Client: A tyrosine on the target, an 8-oxo-dGTP diphosphatase from Phycisphaerae, meets two heavy-chain loops of my starting antibody. What suits the surface around it?

The target is: MFCEYASHQQKNQLALSAMTKSVACAIIQNDVGQILIGQRQEEGSLPGYWEFPGGGVEPGELPRQAVIREVEEELGVRGVLKAEAEIITIDPRFKLHFFEVTISETPEALYHQELRWVWPKELHDFKMPPGDEPVLQRLAQEALPD

The starting Fv is: VH: QVQLQESGPGLVKPSETLSLTCTVSGFSVGKEWWHWVRQAPGKGLEWLGVIWPDGKTRYNTPFTSRLTISVDTSKNQFSLKLSSVTAADTAVYYCAREDTTSFDHWGQGTLVTVSS VL: EIVLTQSPDFQSVTPKEKVTITCRASQSLLFYLHWYQQKPDQSPKLLIKHASTLQSGIPSRFSGSGSGTDFTLTINSLEAEDAATYYCQQLYYLPGTFGQGTKLEIK

The predicted pose of the binder on its target:
Amino acid sequence: MFCEYASHQQKNQLALSAMTKSVACAIIQNDVGQILIGQRQEEGSLPGYWEFPGGGVEPGELPRQAVIREVEEELGVRGVLKAEAEIITIDPRFKLHFFEVTISETPEALYHQELRWVWPKELHDFKMPPGDEPVLQRLAQEALPD
Amino acid sequence: QVQLQESGPGLVKPSETLSLTCTVSGFSVGKEWWHWVRQAPGKGLEWLGVIWPDGKTRYNTPFTSRLTISVDTSKNQFSLKLSSVTAADTAVYYCAREDTTSFDHWGQGTLVTVSS
Amino acid sequence: EIVLTQSPDFQSVTPKEKVTITCRASQSLLFYLHWYQQKPDQSPKLLIKHASTLQSGIPSRFSGSGSGTDFTLTINSLEAEDAATYYCQQLYYLPGTFGQGTKLEIK
């Protein structure tokens, strides 16, 4: 599963081309180390699943630009790029780009049914796309308190 | 171990309401996504609907006016009610748990016959 | 609504032979297509999740492949116990849908 693919009005950009398609996802932590996730709407693909904020990279756009645009569109806040964390290839034609992003304002659920701040070790309690699993495992391990 | 078991009357009269309960053991009913699926004798599988942990539901299009799915967390159960039944509603009814868009656990199924 | 079309509807095969069952989706499902086995008077059993992930306890003679709209279930060296009806299923979009089924008989 993807952090977000089909719900950002990108269907025509994803037409039968053999070109690689990319999705940019934001890992956003608050001051106490919780991660922001959002629940997908019941309409569209993967209804009700939880995901990192993000979406498809548009033509002429870099993944790093896409992640900041999606944070503004979905959460209504300005994001600041901290780092590109990793790239996960789901199949030969599809890549997930994860970026560490900071925000200083309170996010709004402009796209998702609900937003939640979640401790990294509790992310597995939420039904999330299986393609996110390597990121979920890394976040949980890096958050070991003792 | 997660186990699912359907229960309810095996015979229902036309125009009445079909009512079934799925008893869940080995896991909390309030944490998972629960589905009903049915299969008319000799026919294929038909998805009926889903209930999410927050109580929201979605039903397959032909059933939107007749189907109600609900959860009873105190009994660790979820239920199906299908109103105004006809002979076309005769089927084996299954409850199932969703795991990343698949159904990894199923009840045994219970046959409900709609007949005068 | 996503339509899943299986082929063939029915197949009678000799033990030890290879069987291929296809499922075509009316829209792309990426890899979110699943395969089930159902024996007479039993519940469906999940065989393959996410196009190709073999479930625990399922014999290695079963495999799945495909993505997008075209998916395949393969059974190598058929056993008598594999006589059953096979279904593909998706829940990537609502409403959830199943293929019409493929009934497999062993000669």

Consultant: Every structure and binding verdict here comes from computation, not experiment. H: and L: mark the antibody's heavy and light chains, and unprefixed residues, like that tyrosine, Tyr49, are the target's. Numbering is sequential along each chain.

Client: Take L:Tyr32Phe, L:Tyr92Trp and L:Tyr93Phe. L:Tyr32 touches Met1, Leu46 and Pro130, while the other two cover Gly44 through Leu46.

Consultant: A large predicted loss. The candidate cannot be placed reliably on the target, so contacts offer no explanation.

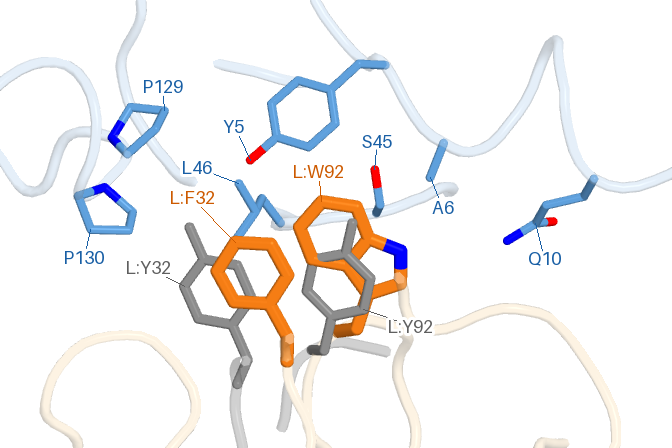
L:Tyr92Trp and L:Tyr32Phe near Ser45, Leu46 and Pro130, with old side chains gray, new ones orange and target residues blue. These views use one predicted model apiece and draw its polar contacts as dashes; the text follows the consensus of the predictions, so the two can differ.

Client: From the start again, what about H:Trp52Arg, H:Thr101Gly and L:Gln55Glu? The tryptophan rests against Glu42, the threonine against Tyr49, and the glutamine has no stable contact.

Consultant: Predicted binding is greatly improved, making this the running best. H:Arg52 forms a salt bridge with Glu42 and hydrogen-bonds to Pro47's backbone, while H:Gly101 keeps a backbone bond to Tyr49. A cation probably suits Glu42 better than an aromatic ring, though the three replacements share the credit.

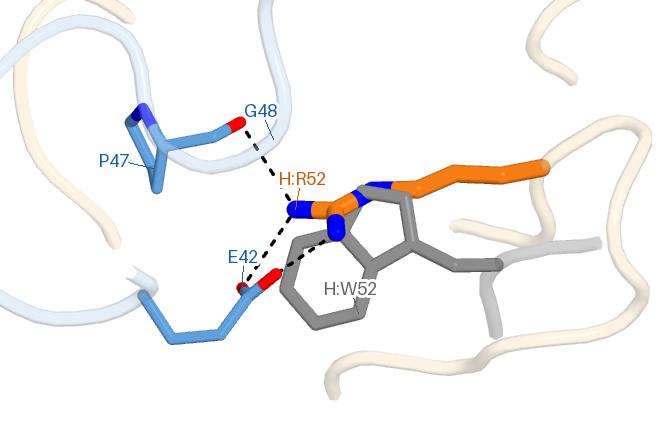
H:Trp52Arg beside Glu42, Pro47 and Gly48.

Client: Suppose we add H:Ser102Asn and L:Phe31Tyr. The serine makes no lasting contact, and the phenylalanine lies against Ile90.

Consultant: Superior by the score, so both join the running best. L:Tyr31 reaches Phe94 as well as Ile90, and H:Asp99 gains a backbone bond to Lys127. Broader hydrophobic packing may help, although H:Asn102, still without steady contact, could act indirectly.

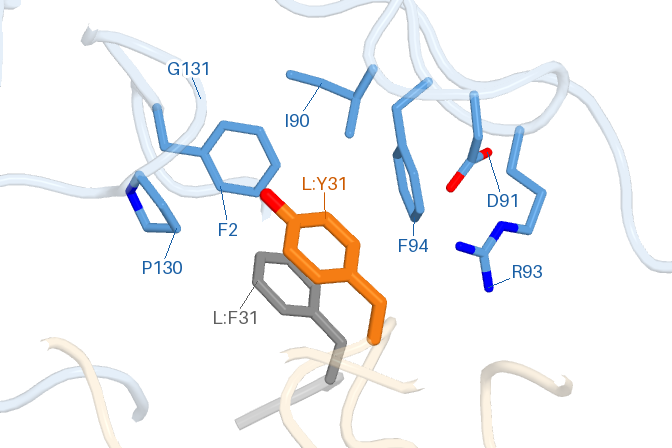
L:Phe31Tyr beside Ile90 and Phe94.

Client: And L:Tyr31Phe with L:Tyr32Ile? The first tyrosine covers Ile90 and Phe94, the second now Phe2, Leu46 and Pro130.

Consultant: Predicted binding is essentially unchanged, so neither is kept. Both new residues touch Pro130, L:Phe31 retains Ile90, and H:Glu32 pairs with Lys127, perhaps offsetting the lost packing.

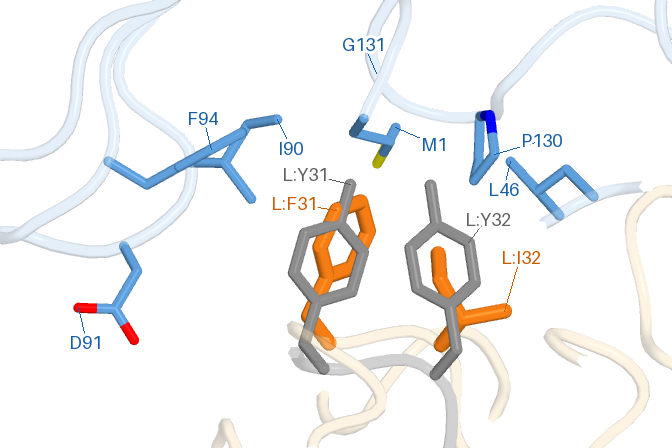
L:Tyr31Phe and L:Tyr32Ile near Ile90 and Pro130.

Client: How about H:Glu98Asp and L:Tyr92Met? The glutamate hydrogen-bonds to Tyr49 and Lys127. The tyrosine lies over Ser45 and Leu46, bonding backbone to backbone with the latter.

Consultant: About level by the score, and not adopted. H:Asp98 trades the Tyr49 bond for a salt bridge with Lys127. L:Met92 keeps Ser45 and the backbone bond, which needs no aromatic ring.

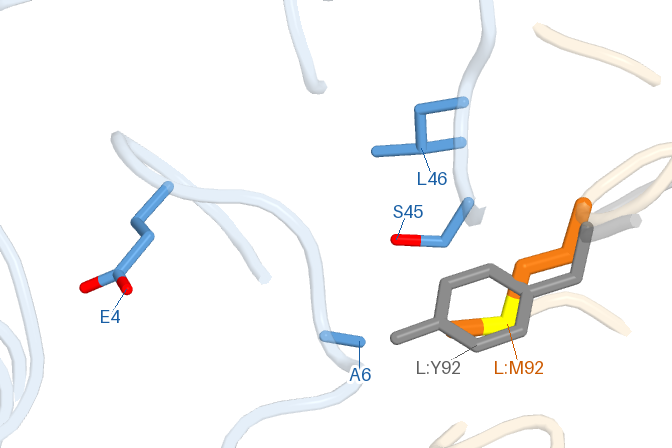
L:Tyr92Met beside Ser45 and Leu46.

Client: What of L:Tyr31Asn and L:Tyr92His, replacing the rings over Ile90 and Phe94, and over Ser45 and Leu46?

Consultant: Far inferior by the score. L:His92 preserves its contacts, but L:Asn31 only grazes Ile90, and L:Tyr32 loses Leu46. A short polar amide is probably poor cover for the hydrophobic Ile90 patch.

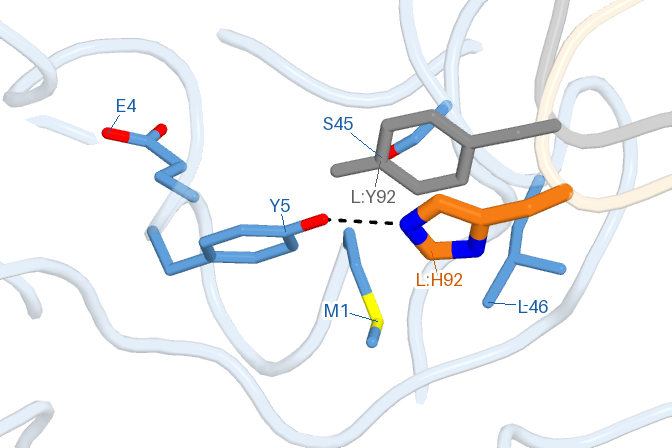
L:Tyr92His beside Ser45 and Leu46.

Client: Consider H:Trp33His with L:Tyr31Phe. The tryptophan spans Gly48, Tyr49 and Lys127, the tyrosine Ile90 and Phe94.

Consultant: That is expected to hurt badly. H:His33 retains only Lys127, L:Phe31 merely brushes Asp91, and H:Asp54 sits near the like-charged Glu114. Since an earlier candidate tolerates L:Phe31, I suspect the loss of tryptophan's broad face.

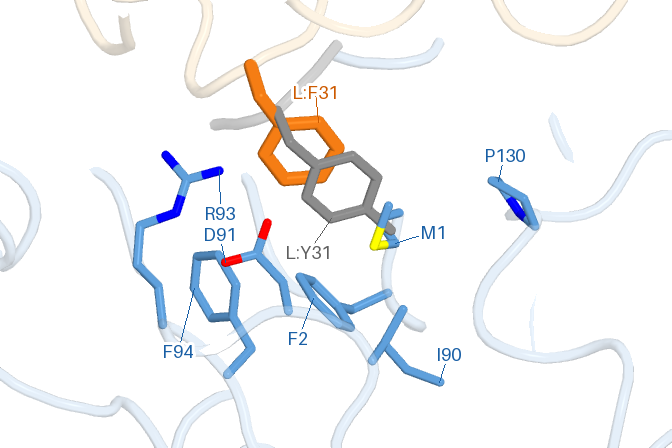
L:Tyr31Phe near Ile90, Asp91 and Phe94.

Client: What happens with H:Thr100Leu and L:Tyr93Ser? The threonine meets Pro130, and the tyrosine lies along Gly44 and Ser45.

Consultant: Predicted binding is reduced. H:Leu100 adds contact with Tyr49 and Lys127, but H:Asp99 loses its Lys127 bond and L:Ser93 hardly reaches Gly44. Uncovering that loop may outweigh the extra packing, or leucine may itself fit poorly.

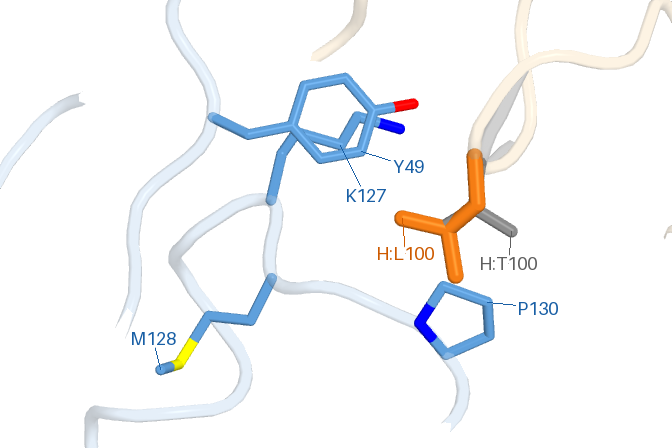
H:Thr100Leu among Tyr49, Lys127 and Pro130.

Client: And H:Arg58Gly, L:Tyr32Leu and L:Tyr92Pro? The arginine pairs with Glu42, and both tyrosines contact Leu46.

Consultant: A large predicted loss. The antibody sits differently, with L:Leu32 on Ile90, L:Pro92 on Asp91 and the target's Pro92, and H:Gly58 skimming Leu16 and Met19. Glycine removes a charge and proline constrains the backbone, so either could undermine the previous arrangement.

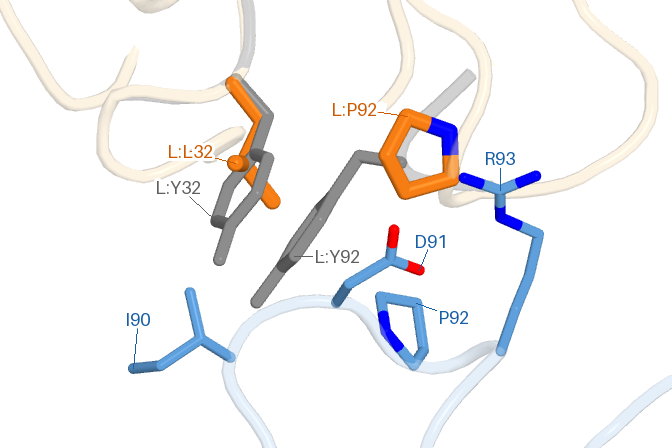
L:Tyr92Pro and L:Tyr32Leu near Ile90, Asp91 and Pro92, with the old binder laid onto the new pose.

Client: How do H:Gly101Glu and L:Tyr32Val fare? The glycine's backbone bonds to Tyr49, and the tyrosine touches Phe2, Leu46 and Pro130.

Consultant: Predicted binding is sharply reduced. H:Glu101 keeps the bond and presses against Leu46 and Tyr49, while L:Val32 holds only Phe2. Placing a charge against nonpolar surface may be costly, as may losing contact with Pro130.

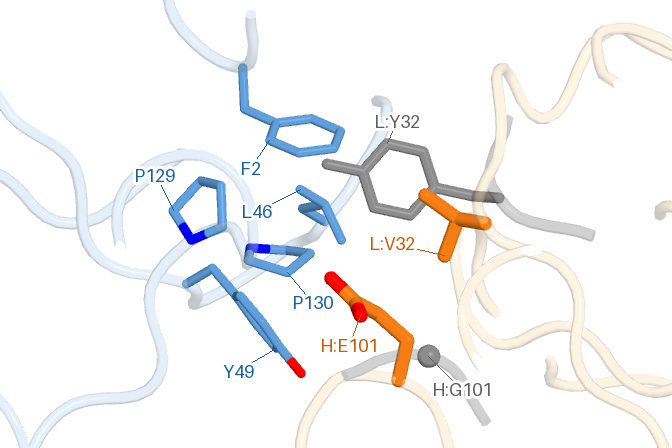
L:Tyr32Val and H:Gly101Glu near Phe2, Leu46, Tyr49 and Pro130.

Client: What about reverting with H:Gly101Thr, beside Tyr49, and L:Tyr31Phe, over Ile90 and Phe94?

Consultant: No appreciable predicted change, so the running best stands. H:Thr101 keeps the backbone bond and L:Phe31 loses Phe94, while H:Glu32 pairs with Lys127. Glycine thus seems dispensable, which points toward H:Arg52 for the earlier large gain.

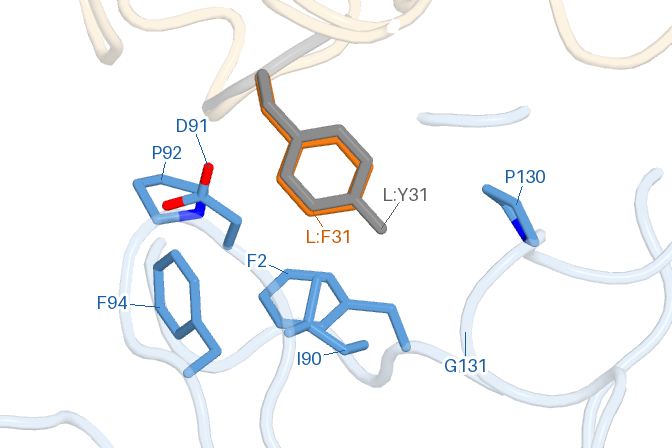
L:Tyr31Phe beside Ile90 and Phe94.

Client: Take L:Tyr32Ile and L:Tyr92Phe, replacing both tyrosines that touch Leu46.

Consultant: Roughly a tie by the score, and neither is retained. L:Phe92 preserves the tyrosine's contacts, suggesting its hydroxyl matters little. L:Ile32 holds only Pro130, but L:Tyr31 may compensate by reaching Pro130 and Gly131's backbone.

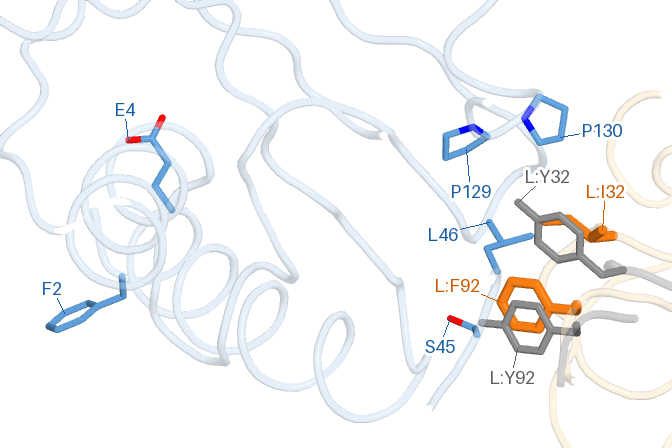
L:Tyr92Phe and L:Tyr32Ile near Ser45, Leu46 and Pro130.

Client: And L:Leu30Trp with L:Tyr32Phe? The leucine sits on Phe94, the tyrosine on Phe2, Leu46 and Pro130.

Consultant: Predicted binding is about the same, so nothing carries forward. L:Trp30 adds Val23 while L:Phe32 gives up Phe2, plausibly an even exchange.

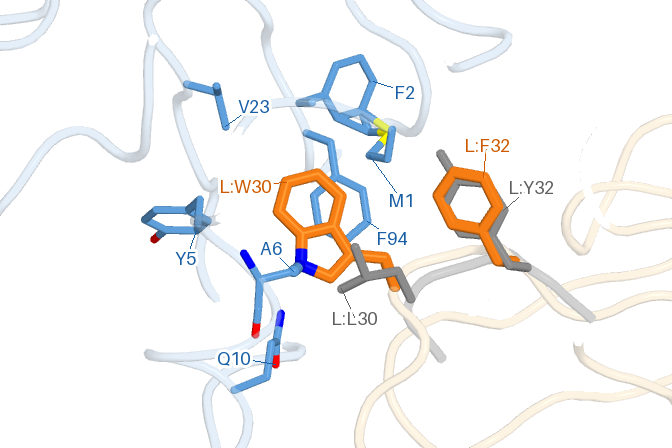
L:Leu30Trp and L:Tyr32Phe near Phe2, Val23 and Phe94.

Client: Consider H:Arg52Ile, H:Glu98Asp and L:Tyr31Ile. The arginine engages Glu42 and Pro47, the glutamate Tyr49 and Lys127, and the tyrosine Ile90 and Phe94.

Consultant: Inferior by the score. H:Ile52 only brushes Gln39, H:Asp98 again swaps Tyr49 for a Lys127 salt bridge, and L:Ile31 loses Phe94. With aspartate tolerated earlier, the missing positive charge and ring are likelier causes.

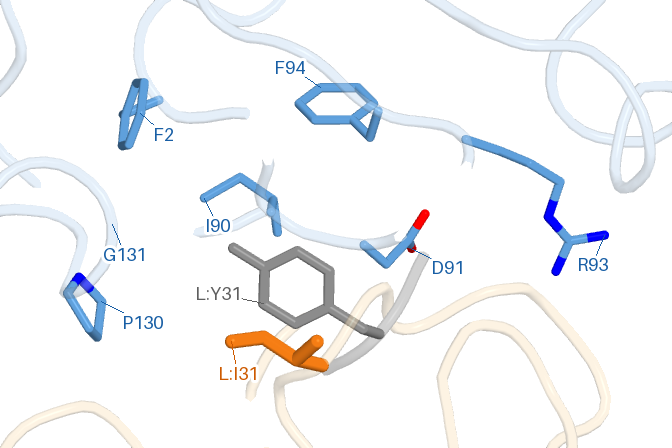
L:Tyr31Ile beside Ile90 and Phe94.

Client: What about H:Thr100Leu, L:His50Ser and L:Tyr92Ile? The threonine and histidine both touch Pro130, and the tyrosine covers Ser45 and Leu46.

Consultant: This candidate is expected to hurt greatly. L:Ile92 keeps its contacts and H:Leu100 adds Lys127, but L:Ser50 no longer reaches Pro130. Losing a ring against proline may matter, though both candidates carrying H:Leu100 fall behind.

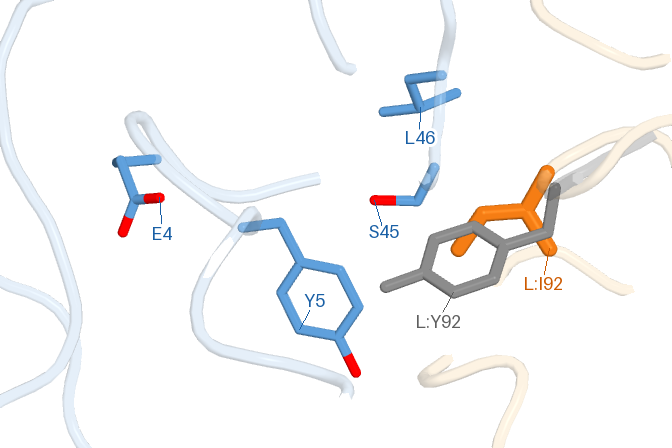
L:Tyr92Ile beside Ser45 and Leu46.

Client: Which design comes out on top?

Consultant: The third candidate, far superior to the start by the score. It carries H:Trp52Arg, H:Thr101Gly, H:Ser102Asn, L:Phe31Tyr and L:Gln55Glu, and its interface is confidently predicted.

Its sequence is: VH: QVQLQESGPGLVKPSETLSLTCTVSGFSVGKEWWHWVRQAPGKGLEWLGVIRPDGKTRYNTPFTSRLTISVDTSKNQFSLKLSSVTAADTAVYYCAREDTGNFDHWGQGTLVTVSS VL: EIVLTQSPDFQSVTPKEKVTITCRASQSLLYYLHWYQQKPDQSPKLLIKHASTLESGIPSRFSGSGSGTDFTLTINSLEAEDAATYYCQQLYYLPGTFGQGTKLEIK

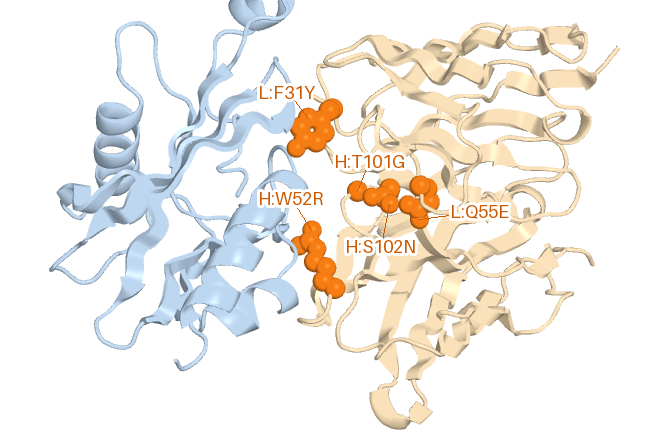
The final complex, with the target pale blue, the binder pale orange and side chains that differ from the start as orange spheres.

Client: So what does this target want?

Consultant: Because replacements come in groups, each preference is an inference. The predictions favor positive charge around Glu42, from H:Arg52 alongside H:Lys56 and H:Arg58. Around Tyr49 they favor the broad ring of H:Trp33 and a small, uncharged residue at H:101, with either acid accepted at H:98.

On the light chain, they favor an aromatic at L:31, preferably tyrosine, for Ile90 and Phe94, and L:Tyr93 along Gly44 and Ser45. Pro130 is best kept covered by H:Thr100, L:His50 and tyrosine, phenylalanine or isoleucine at L:32. Tyrosine, phenylalanine or methionine suits L:92, whose backbone bonds to Leu46.

They disfavor candidates that shrink contacting rings to small polar groups, strip arginines from around Glu42, or put glutamate at H:101, leucine at H:100 or proline at L:92.